A binder for this acetyltransferase, a GNAT family protein from Streptomycetaceae, faces several kinds of chemistry at once. The site combines a greasy helical face, a glycine-rich loop with little to grip except backbone, and a scattering of arginines. Every polar group buried there gives up its water and needs a partner in return.

The target sequence is: MRTAVVPLEDIFALRWAVLRTGMPRASAEYPEDARDDVFHVAAYDEAGEVRGCVTFFPDPVPGRDGLAYRFRGMGSAPEVRGRGFGAAALLAGLRECAARGADLAWCNGRVSAAGFYEHFGFARVGEEFQLSPSGPHHVFVTADLDRRVPGEDPAAGREVVVDRP

The starting binder, an 85-residue miniprotein, is: EDLSEFRRLAREIKRKFESGDLEEVQKYIFDFYRRAIEEGSERAFEMLSKLIDYLIENGDEEQREFLEEIKEALEDFGNDHEFDE

Here is the predicted structure of the unmutated complex.
């Protein structure tokens, strides 16, 4: 499957259809969509249809130094659910974060998915908390193998590698 | 497209399942899933989906519950409903 960083308009219909099913269009608009530094990732099937999406924006992890991106709105089309389109968009977004000089990426993730986050190199941070009908969540943060952090290295170009098991 | 490594992983998953080593089954399913994403292989995902469904159909009650949780987790991981205030 192919992935790309895309404008909001390319992924909005999918986000709305799968994450705000049957709700008004405005419910699928995130405050972060208006930021200059937001980016969105699409994952495409072989026919060129958008089947996965995720949105990233800079947002510090409390108690952690360095440039961090938060992601939200990870989703996949129902007809291809479990076929990795959301996860592919996530992994492409992590590579884009690294290209932008990020040290970390993070989300509020379901505890039920902790095994997947951890298998993809995320670690739990802080305590479990409850969100809406979705149930218990943790903050999940990527491991950082790259010793270059913003503010410690020269201002020249950087490469950040996401730690993978 | 060379699916030989995915076929090997599928055989290992089935073997671990038959021996009752469900923690290893989960680990190998996650590894299969990650490799399928990294290679962009829709055929590997189809293979995994069919394997999970086969094992659900042929498992006892405990094994079926375990695999259904994994199947739900795979589907939920790709659909993230973060809270609204």
């Amino acid at each position: 499957m192919r992935t790309a960083v895309v404008p909001l308009e390319d992924i909005f219909a999918l986000r709305w259809a799968v994450l705000r099913t049957g709700m008004p269009r405005a419910s699928a608009e995130y405050p972060e969509d208006a930021r200059d530094d937001v980016f969105h990732v699409a994952a495409y099937d072989e026919a060129g249809e958008v089947r996965g999406c995720v949105t990233f924006f800079p947002d510090p992890v409390p108690g952690r130094d360095g440039l961090a991106y938060r992601f939200r709105g990870m989703g996949s089309a129902p007809e291809v659910r479990g076929r990795g389109f959301g996860a592919a968009a996530l992994l492409a977004g992590l590579r884009e974060c690294a290209a932008r000089g990020a040290d970390l990426a993070w989300c509020n993730g379901r505890v039920s998915a902790a095994g997947f986050y951890e298998h993809f190199g995320f670690a739990r941070v802080g305590e479990e908390f409850q969100l809406s009908p979705s149930g218990p969540h943790h903050v999940f943060v990527t491991a950082d193998l790259d010793r270059r952090v913003p503010g410690e290295d020269p201002a020249a170009g950087r490469e950040v590698v996401v730690d993978r098991p | 497209e060379d699916l030989s490594e995915f076929r090997r992983l599928a055989r290992e998953i089935k073997r671990k399942f038959e021996s009752g080593d469900l923690e290893e089954v989960q680990k190998y399913i996650f590894d299969f899933y990650r490799r399928a994403i990294e290679e962009g292989s829709e055929r590997a995902f189809e293979m995994l989906s069919k394997l999970i469904d086969y094992l659900i159909e042929n498992g006892d009650e405990e094994q079926r519950e375990f695999l259904e949780e994994i199947k739900e987790a795979l589907e939920d991981f790709g659909n993230d409903h973060e809270f609204d205030e």

All structures and outcomes here come from a structural model, so they are plausible predictions that no experiment has checked.

At the outset, the binder's second helix lies against the target's Phe116, His119 and Phe120. Its fourth helix sets Phe77 among hydrophobic target residues, then runs into an acidic tail. Each candidate carries mutations to the parent, the best binder so far, and is compared with it.

The first candidate has aspartate in place of Asn79, a tail residue that hydrogen-bonds to the backbone of the target's Ser76 and rests on its Arg81. The ranking hardly moves, and the parent stays. Aspartate keeps both contacts and adds a salt bridge to Arg81, which may only repay the cost of shedding water.

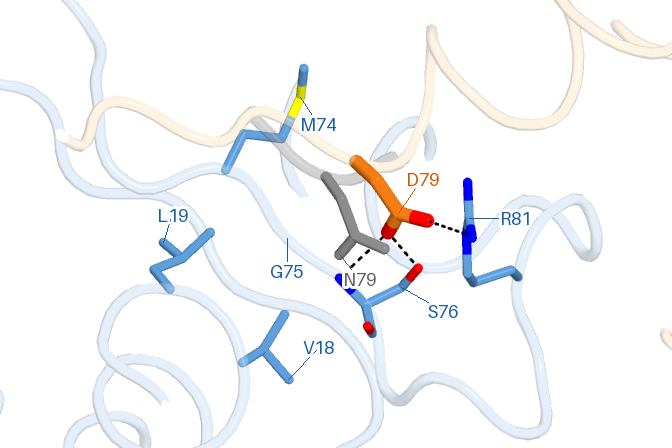
Aspartate in place of Asn79 near the target's Ser76 and Arg81, with the old side chain gray, the new one orange and target residues blue. In every panel, a dashed line is a polar contact in that particular model; the text counts only contacts that most of the models share.

Next comes aspartate in place of Gly78, which ends the fourth helix and makes backbone hydrogen bonds with the target's Gly75 and Ser76. Computed binding goes up sharply, and this becomes the parent. Asp78 hydrogen-bonds to Ser76 and to the target backbone from Gly82 through Ala87, where the glycine-rich loop enters a helix. Such a turn offers free amide NH groups, a likely cradle for a carboxylate.

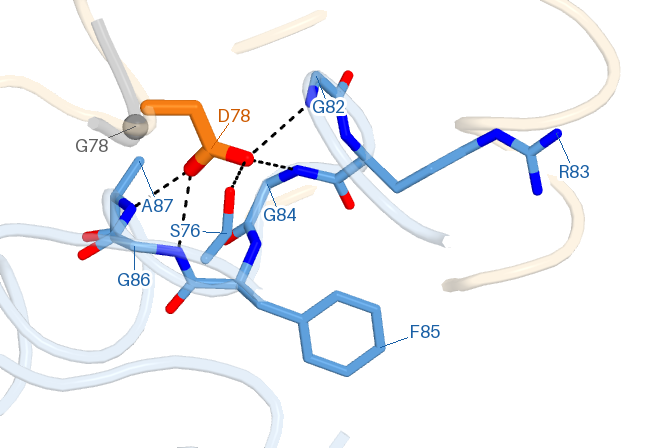
Aspartate in place of Gly78, with the target's Ser76 and Gly82 through Ala87.

Three mutations arrive together: arginine in place of Tyr33, valine in place of Ala73 and arginine in place of Glu82. Tyr33 lies on the target's Gly84, Ala87, Phe116 and Phe120, Ala73 touches Phe116, and Glu82 pairs with the target's Arg70. The candidate ranks far worse and is dropped. The model finds no dependable placement for it. Charge on a greasy patch, crowding at Phe116 and repulsion from Arg70 are all possible causes.

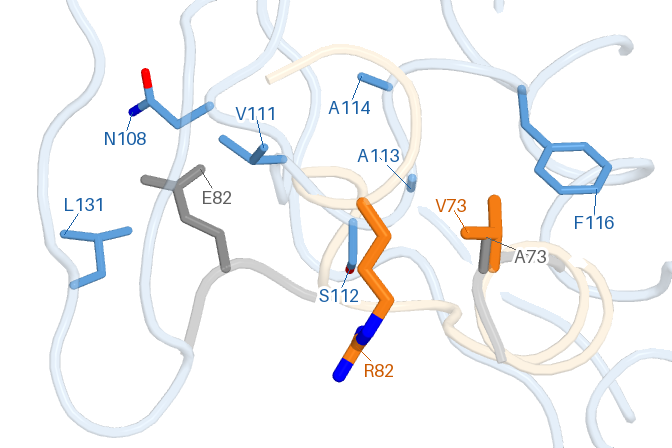
Arginine in place of Glu82 and valine in place of Ala73, laid onto the parent's pose near the target's Asn108 and Phe116.

Another trio puts tyrosine in place of Arg34, lysine in place of Leu74 and serine in place of Glu82. Arg34 leans on the target's His119 and Phe120, Leu74 on its Gly82 and Phe116, and Glu82 contacts its Arg70, Arg72 and Asn108. The result is a tie in silico, so none is kept. Tyrosine and lysine inherit their predecessors' neighbors, while serine trades the salt bridge for a hydrogen bond to the target's His137. Gains and losses could be canceling.

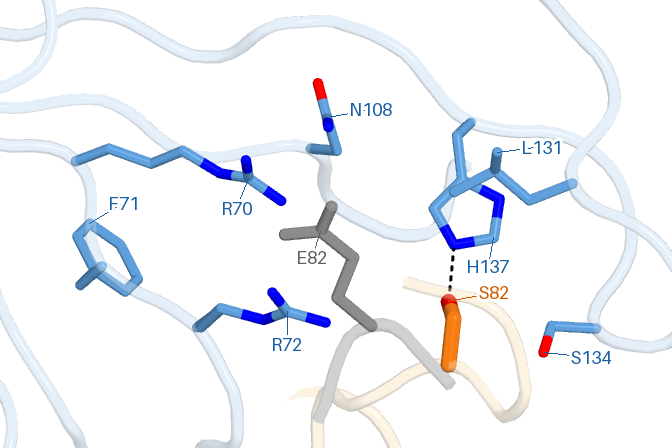
Serine in place of Glu82, among the target's Arg70, Arg72, Asn108 and His137.

Glutamate in place of Asp84 lengthens a tail residue that only grazes the target's Ser132 and Pro133. Predicted binding holds steady, as does the parent. The new residue's backbone hydrogen-bonds to the target's Arg20, probably too peripheral a contact to matter.

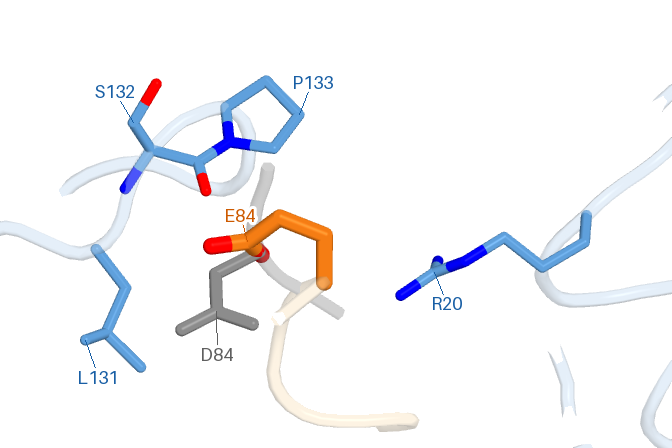
Glutamate in place of Asp84, near the target's Arg20, Ser132 and Pro133.

Tyrosine in place of Phe83 adds a hydroxyl to a ring resting on the target's Leu19 and Pro133. This candidate ranks level with the parent and is set aside. The ring now meets Arg20 and Pro133, and its backbone bonds to the target's Ser134, apparently an even exchange.

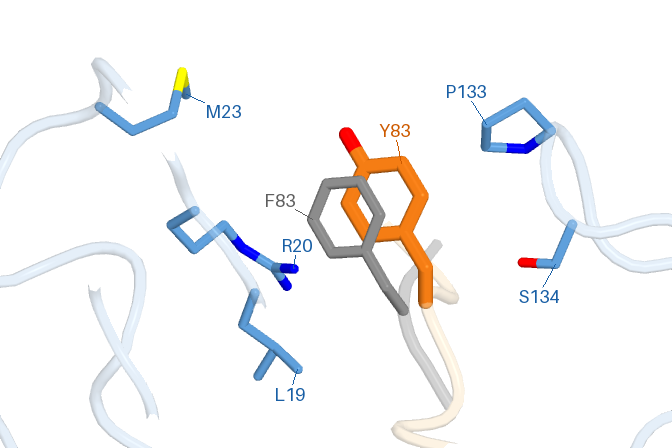
Tyrosine in place of Phe83, with the target's Leu19, Arg20, Pro133 and Ser134.

In the fourth helix, methionine in place of Leu74 alters a contact with the target's Gly82 and Phe116. The mutation is predicted to strengthen binding and is carried forward. Its partners are unchanged, so the contacts alone don't explain the gain. An unbranched, flexible chain may settle more comfortably against the aromatic ring.

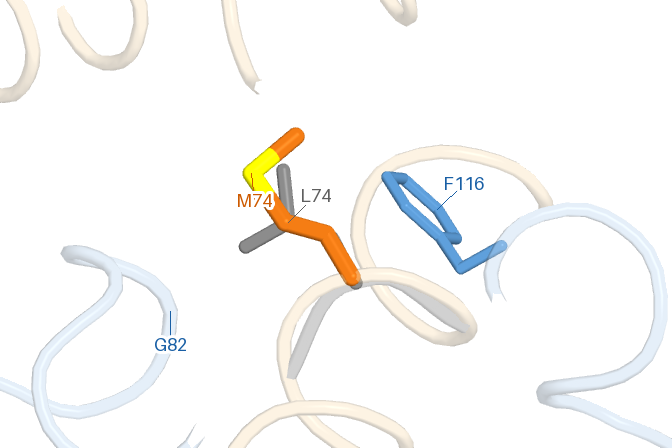
Methionine in place of Leu74, beside the target's Gly82 and Phe116.

The next candidate combines valine in place of Glu38, glycine in place of Asp80 and aspartate in place of Glu82. Glu38 has no lasting partner, Asp80 engages the target's Arg110 and Tyr117, and Glu82 reaches its Arg70 and Asn108. The combination underperforms in silico and is discarded. Val38 finds the target's Val149, Gly80 keeps only a backbone bond, and Asp82 pairs with Arg72 instead. The thinner polar network might be responsible, but no single mutation can be blamed.

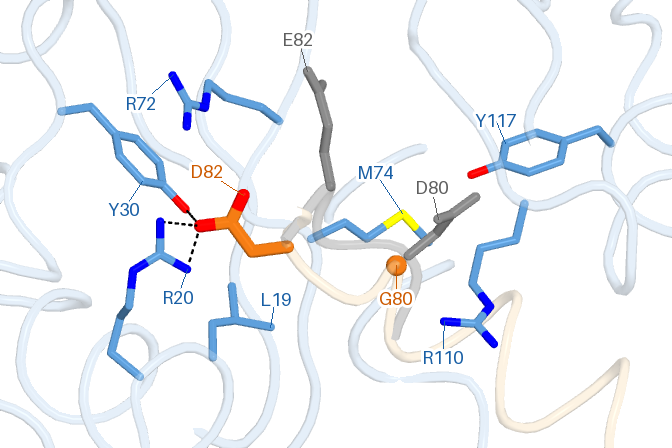
Aspartate in place of Glu82 and glycine in place of Asp80, near the target's Arg72, Arg110 and Tyr117.

Valine in place of Ile37 trims a second-helix side chain that sits against the target's Ala87, Ala88, Leu91 and Phe120. The candidate is superior by the score and takes over as parent. Valine touches the same residues, leaving the reason uncertain. Perhaps this shallow hydrophobic spot accepts the smaller group with less strain.

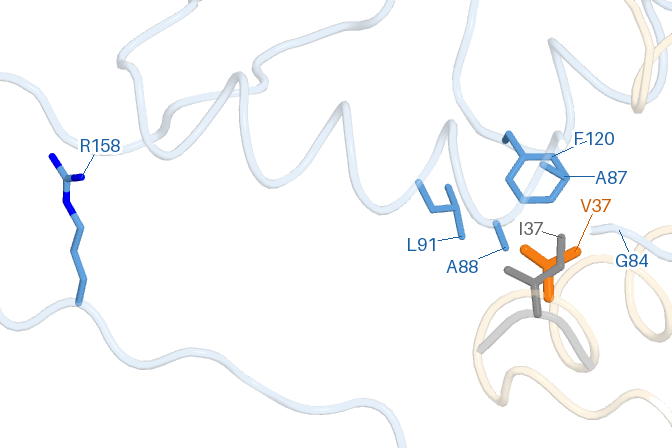
Valine in place of Ile37, against the target's Ala87, Ala88, Leu91 and Phe120.

Glycine in place of Asp80 now appears alone, removing a side chain that forms a salt bridge with the target's Arg110 and a hydrogen bond with its Tyr117. Computed binding is essentially unchanged, and Asp80 stays. Only the backbone bond to the target's Met74 survives. The earlier trio's loss therefore probably involved position 38, position 82 or the combination.

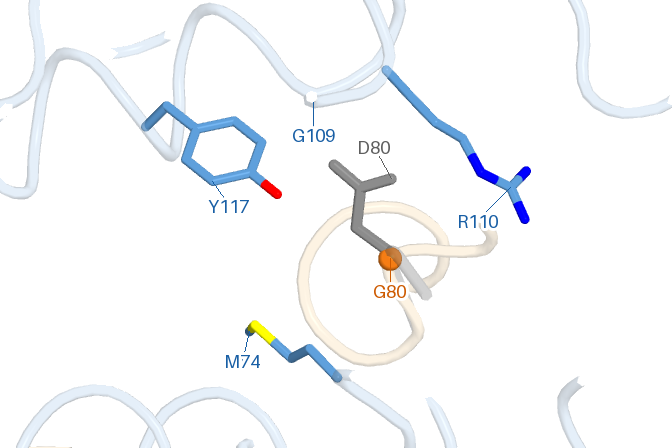
Glycine in place of Asp80, with the target's Met74, Arg110 and Tyr117.

One step along is alanine in place of His81, which touches the target's Leu19 and Gly73 and uses its backbone to bond with the target's Tyr30, Gly73 and Met74. The two designs rank alike, so the parent remains. Alanine retains just the Gly73 backbone bond, suggesting that the histidine ring contributes little.

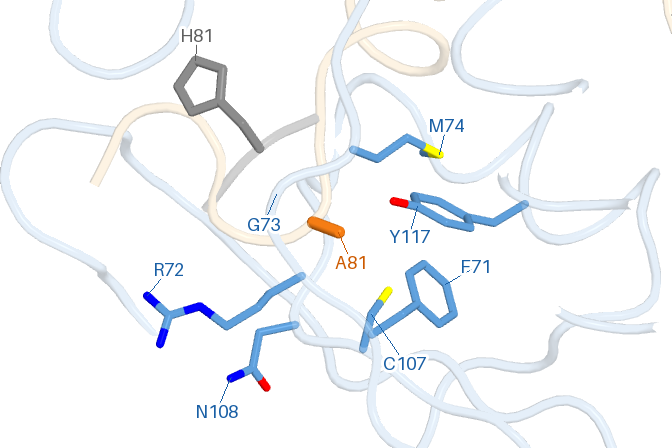
Alanine in place of His81 near the target's Gly73 and Met74, with the old binder laid onto the new pose.

The following candidate carries tyrosine in place of Arg34, leucine in place of Gly40 and arginine in place of Phe83. Arg34 lies on the target's His119 and Phe120, Gly40 bonds to the backbone of its Met1, and Phe83 touches its Leu19, Ser27 and Tyr30. This set outperforms the parent in silico, and all three are adopted. Tyr34 keeps the old partners and reaches the target's Glu152, Asp153 and Pro154. Leu40 rests on Met1, while Arg83 meets Leu19 and Pro133, close to the like-charged Arg20. Broader packing may explain the gain, though Tyr34 brought no net benefit in different company.

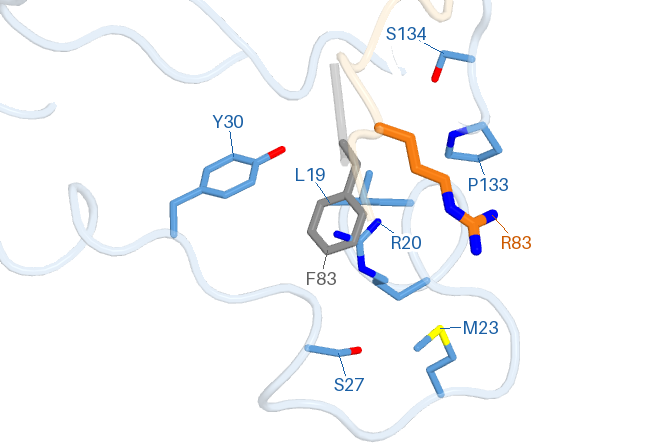
Arginine in place of Phe83, among the target's Leu19, Arg20, Tyr30 and Pro133.

Glycine in place of Asp78 undoes an earlier mutation, taking the carboxylate away from the target backbone between Gly82 and Ala87. The ranking stays about the same, and the parent keeps its aspartate. Glycine holds only Ser76, while the binder's Asp84 gains contacts with the target's Leu131 and Ser132. Aspartate's large advantage seems to depend on context, and the mutations added since may now secure the pose without it.

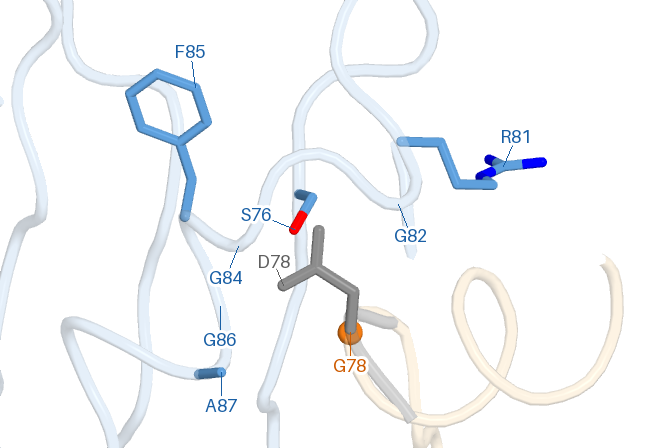
Glycine in place of Asp78, with the target's Ser76, Gly82 and Gly84 through Ala87.

Phenylalanine in place of Arg83 is also a reversal, at a binder position touching the target's Leu19 and Pro133. Neither version is superior by the score, so arginine remains. The ring keeps those partners and also leans on Arg20. That points to Tyr34, Leu40 or both as the source of their trio's gain.

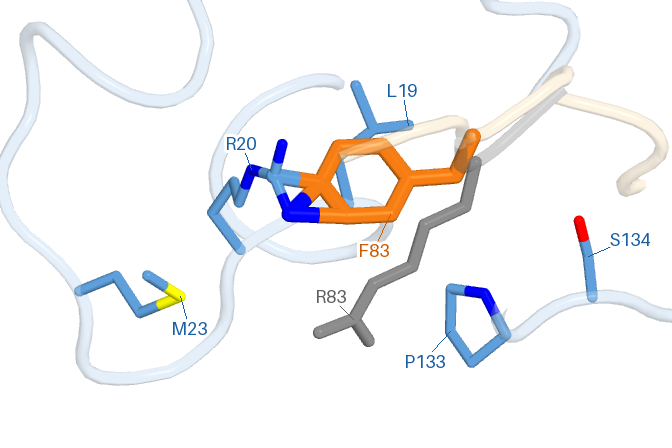
Phenylalanine in place of Arg83, near the target's Leu19, Arg20 and Pro133.

Methionine in place of Phe45 comes with glycine in place of both Asp80 and His81. Phe45, in the third helix, covers the target's Met1, Arg83 and Gly84; Asp80 holds its Arg110 and Tyr117, and His81 its Leu19, Gly73 and Met74. Predicted binding barely shifts, and the parent stands. Met45 retains only the target's Arg83, and the glycines do little beyond Gly80's backbone bond to the target's Met74. The rest of the interface appears able to bear the load.

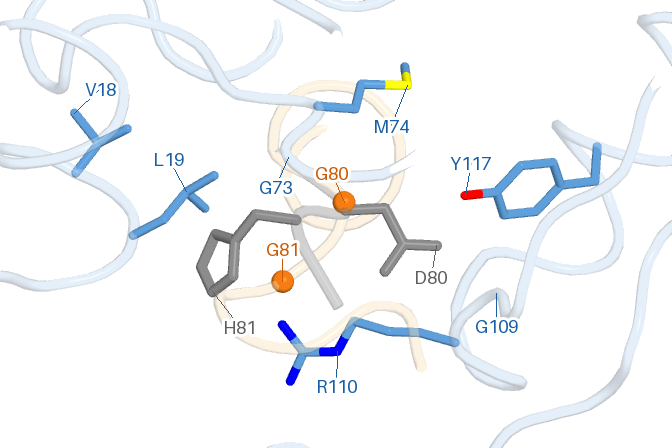
Glycine in place of His81 and Asp80, near the target's Leu19, Met74, Arg110 and Tyr117.

Tyrosine in place of His81 offers a larger ring to the target's Leu19 and Gly73, which histidine already touches. It ranks on a par with the parent and is not kept. Packing partners and backbone bonds stay the same, consistent with a position indifferent to its side chain.

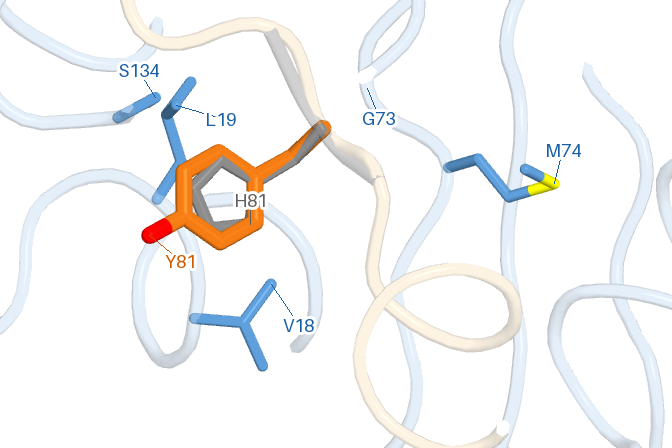
Tyrosine in place of His81, beside the target's Leu19, Gly73 and Met74.

Leucine in place of Asp78 puts a hydrocarbon where the carboxylate bonds to the target's Ser76 and glycine-rich loop. This is predicted to weaken binding severely, and it is rejected. Leu78 merely brushes the target's Met74, Gly75, Ser76, Arg81 and Arg110. Since glycine is tolerated, lost hydrogen bonds cannot be the whole story: a bulky, greasy group probably cannot fit this polar cradle.

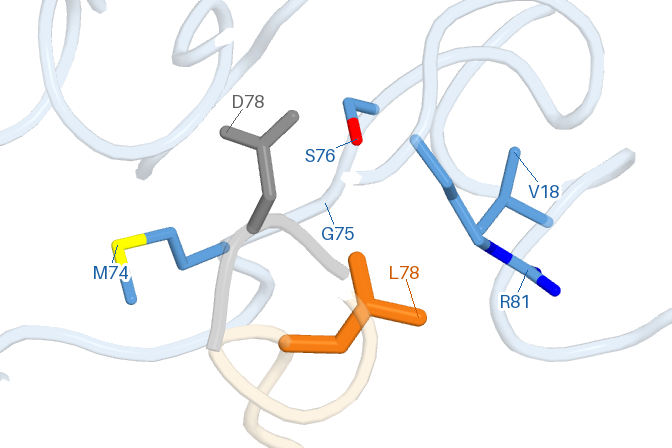
Leucine in place of Asp78 near the target's Gly75, Ser76 and Arg81, with the old binder laid onto the new pose.

Glutamate in place of Asp80 extends the acid that binds the target's Arg110 and Tyr117. Computed binding goes neither up nor down appreciably, leaving the parent in place. The salt bridge persists, and a hydrogen bond to the target's His137 replaces the one to Tyr117, seemingly an equal trade.

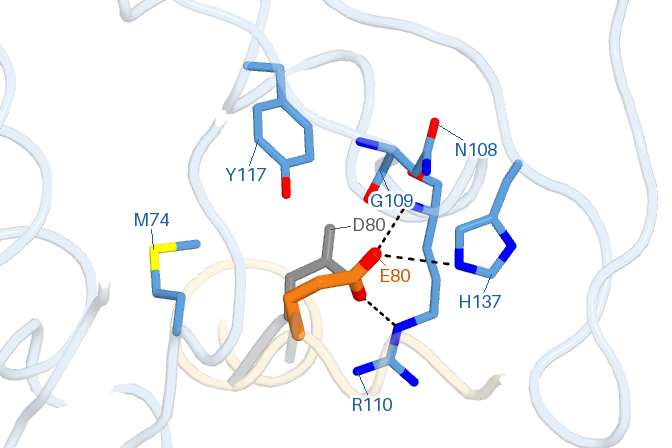
Glutamate in place of Asp80, with the target's Arg110, Tyr117 and His137.

The best design overall carries Tyr34, Val37, Leu40, Met74, Asp78 and Arg83, and it ranks far better than the start.

Its sequence is: EDLSEFRRLAREIKRKFESGDLEEVQKYIFDFYYRAVEELSERAFEMLSKLIDYLIENGDEEQREFLEEIKEAMEDFDNDHERDE

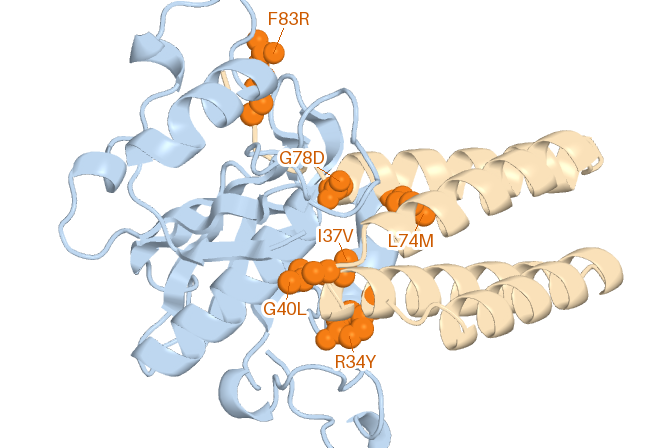
The final complex, with the target pale blue, the binder pale orange and side chains that differ from the start as orange spheres.

The predictions favor a binder that covers the hydrophobic face around the target's Ala87, Phe116 and Phe120. The binder's Phe30, Tyr33 and Phe77 supply aromatic contact there, though none was tested alone. Fit matters nearby, with valine preferred to isoleucine at binder position 37 and methionine to leucine at 74. Tyr34 and Leu40 extend the contact toward the target's two ends and are best kept together.

At binder position 78, the model favors aspartate facing the backbone of the glycine-rich loop. Glycine suffices in the improved design, but leucine is heavily penalized. Tail positions 79, 80, 81, 83 and 84 tolerate the substitutions tried, so extra polar contacts there promise little. Glu82 is the cautious choice opposite the target's Arg70, as no candidate that replaced it ranked better. Above all, the predictions argue against greasy bulk in the backbone cradle and, less certainly, against positive charge on the hydrophobic face at position 33 or beside the target's arginines at position 82.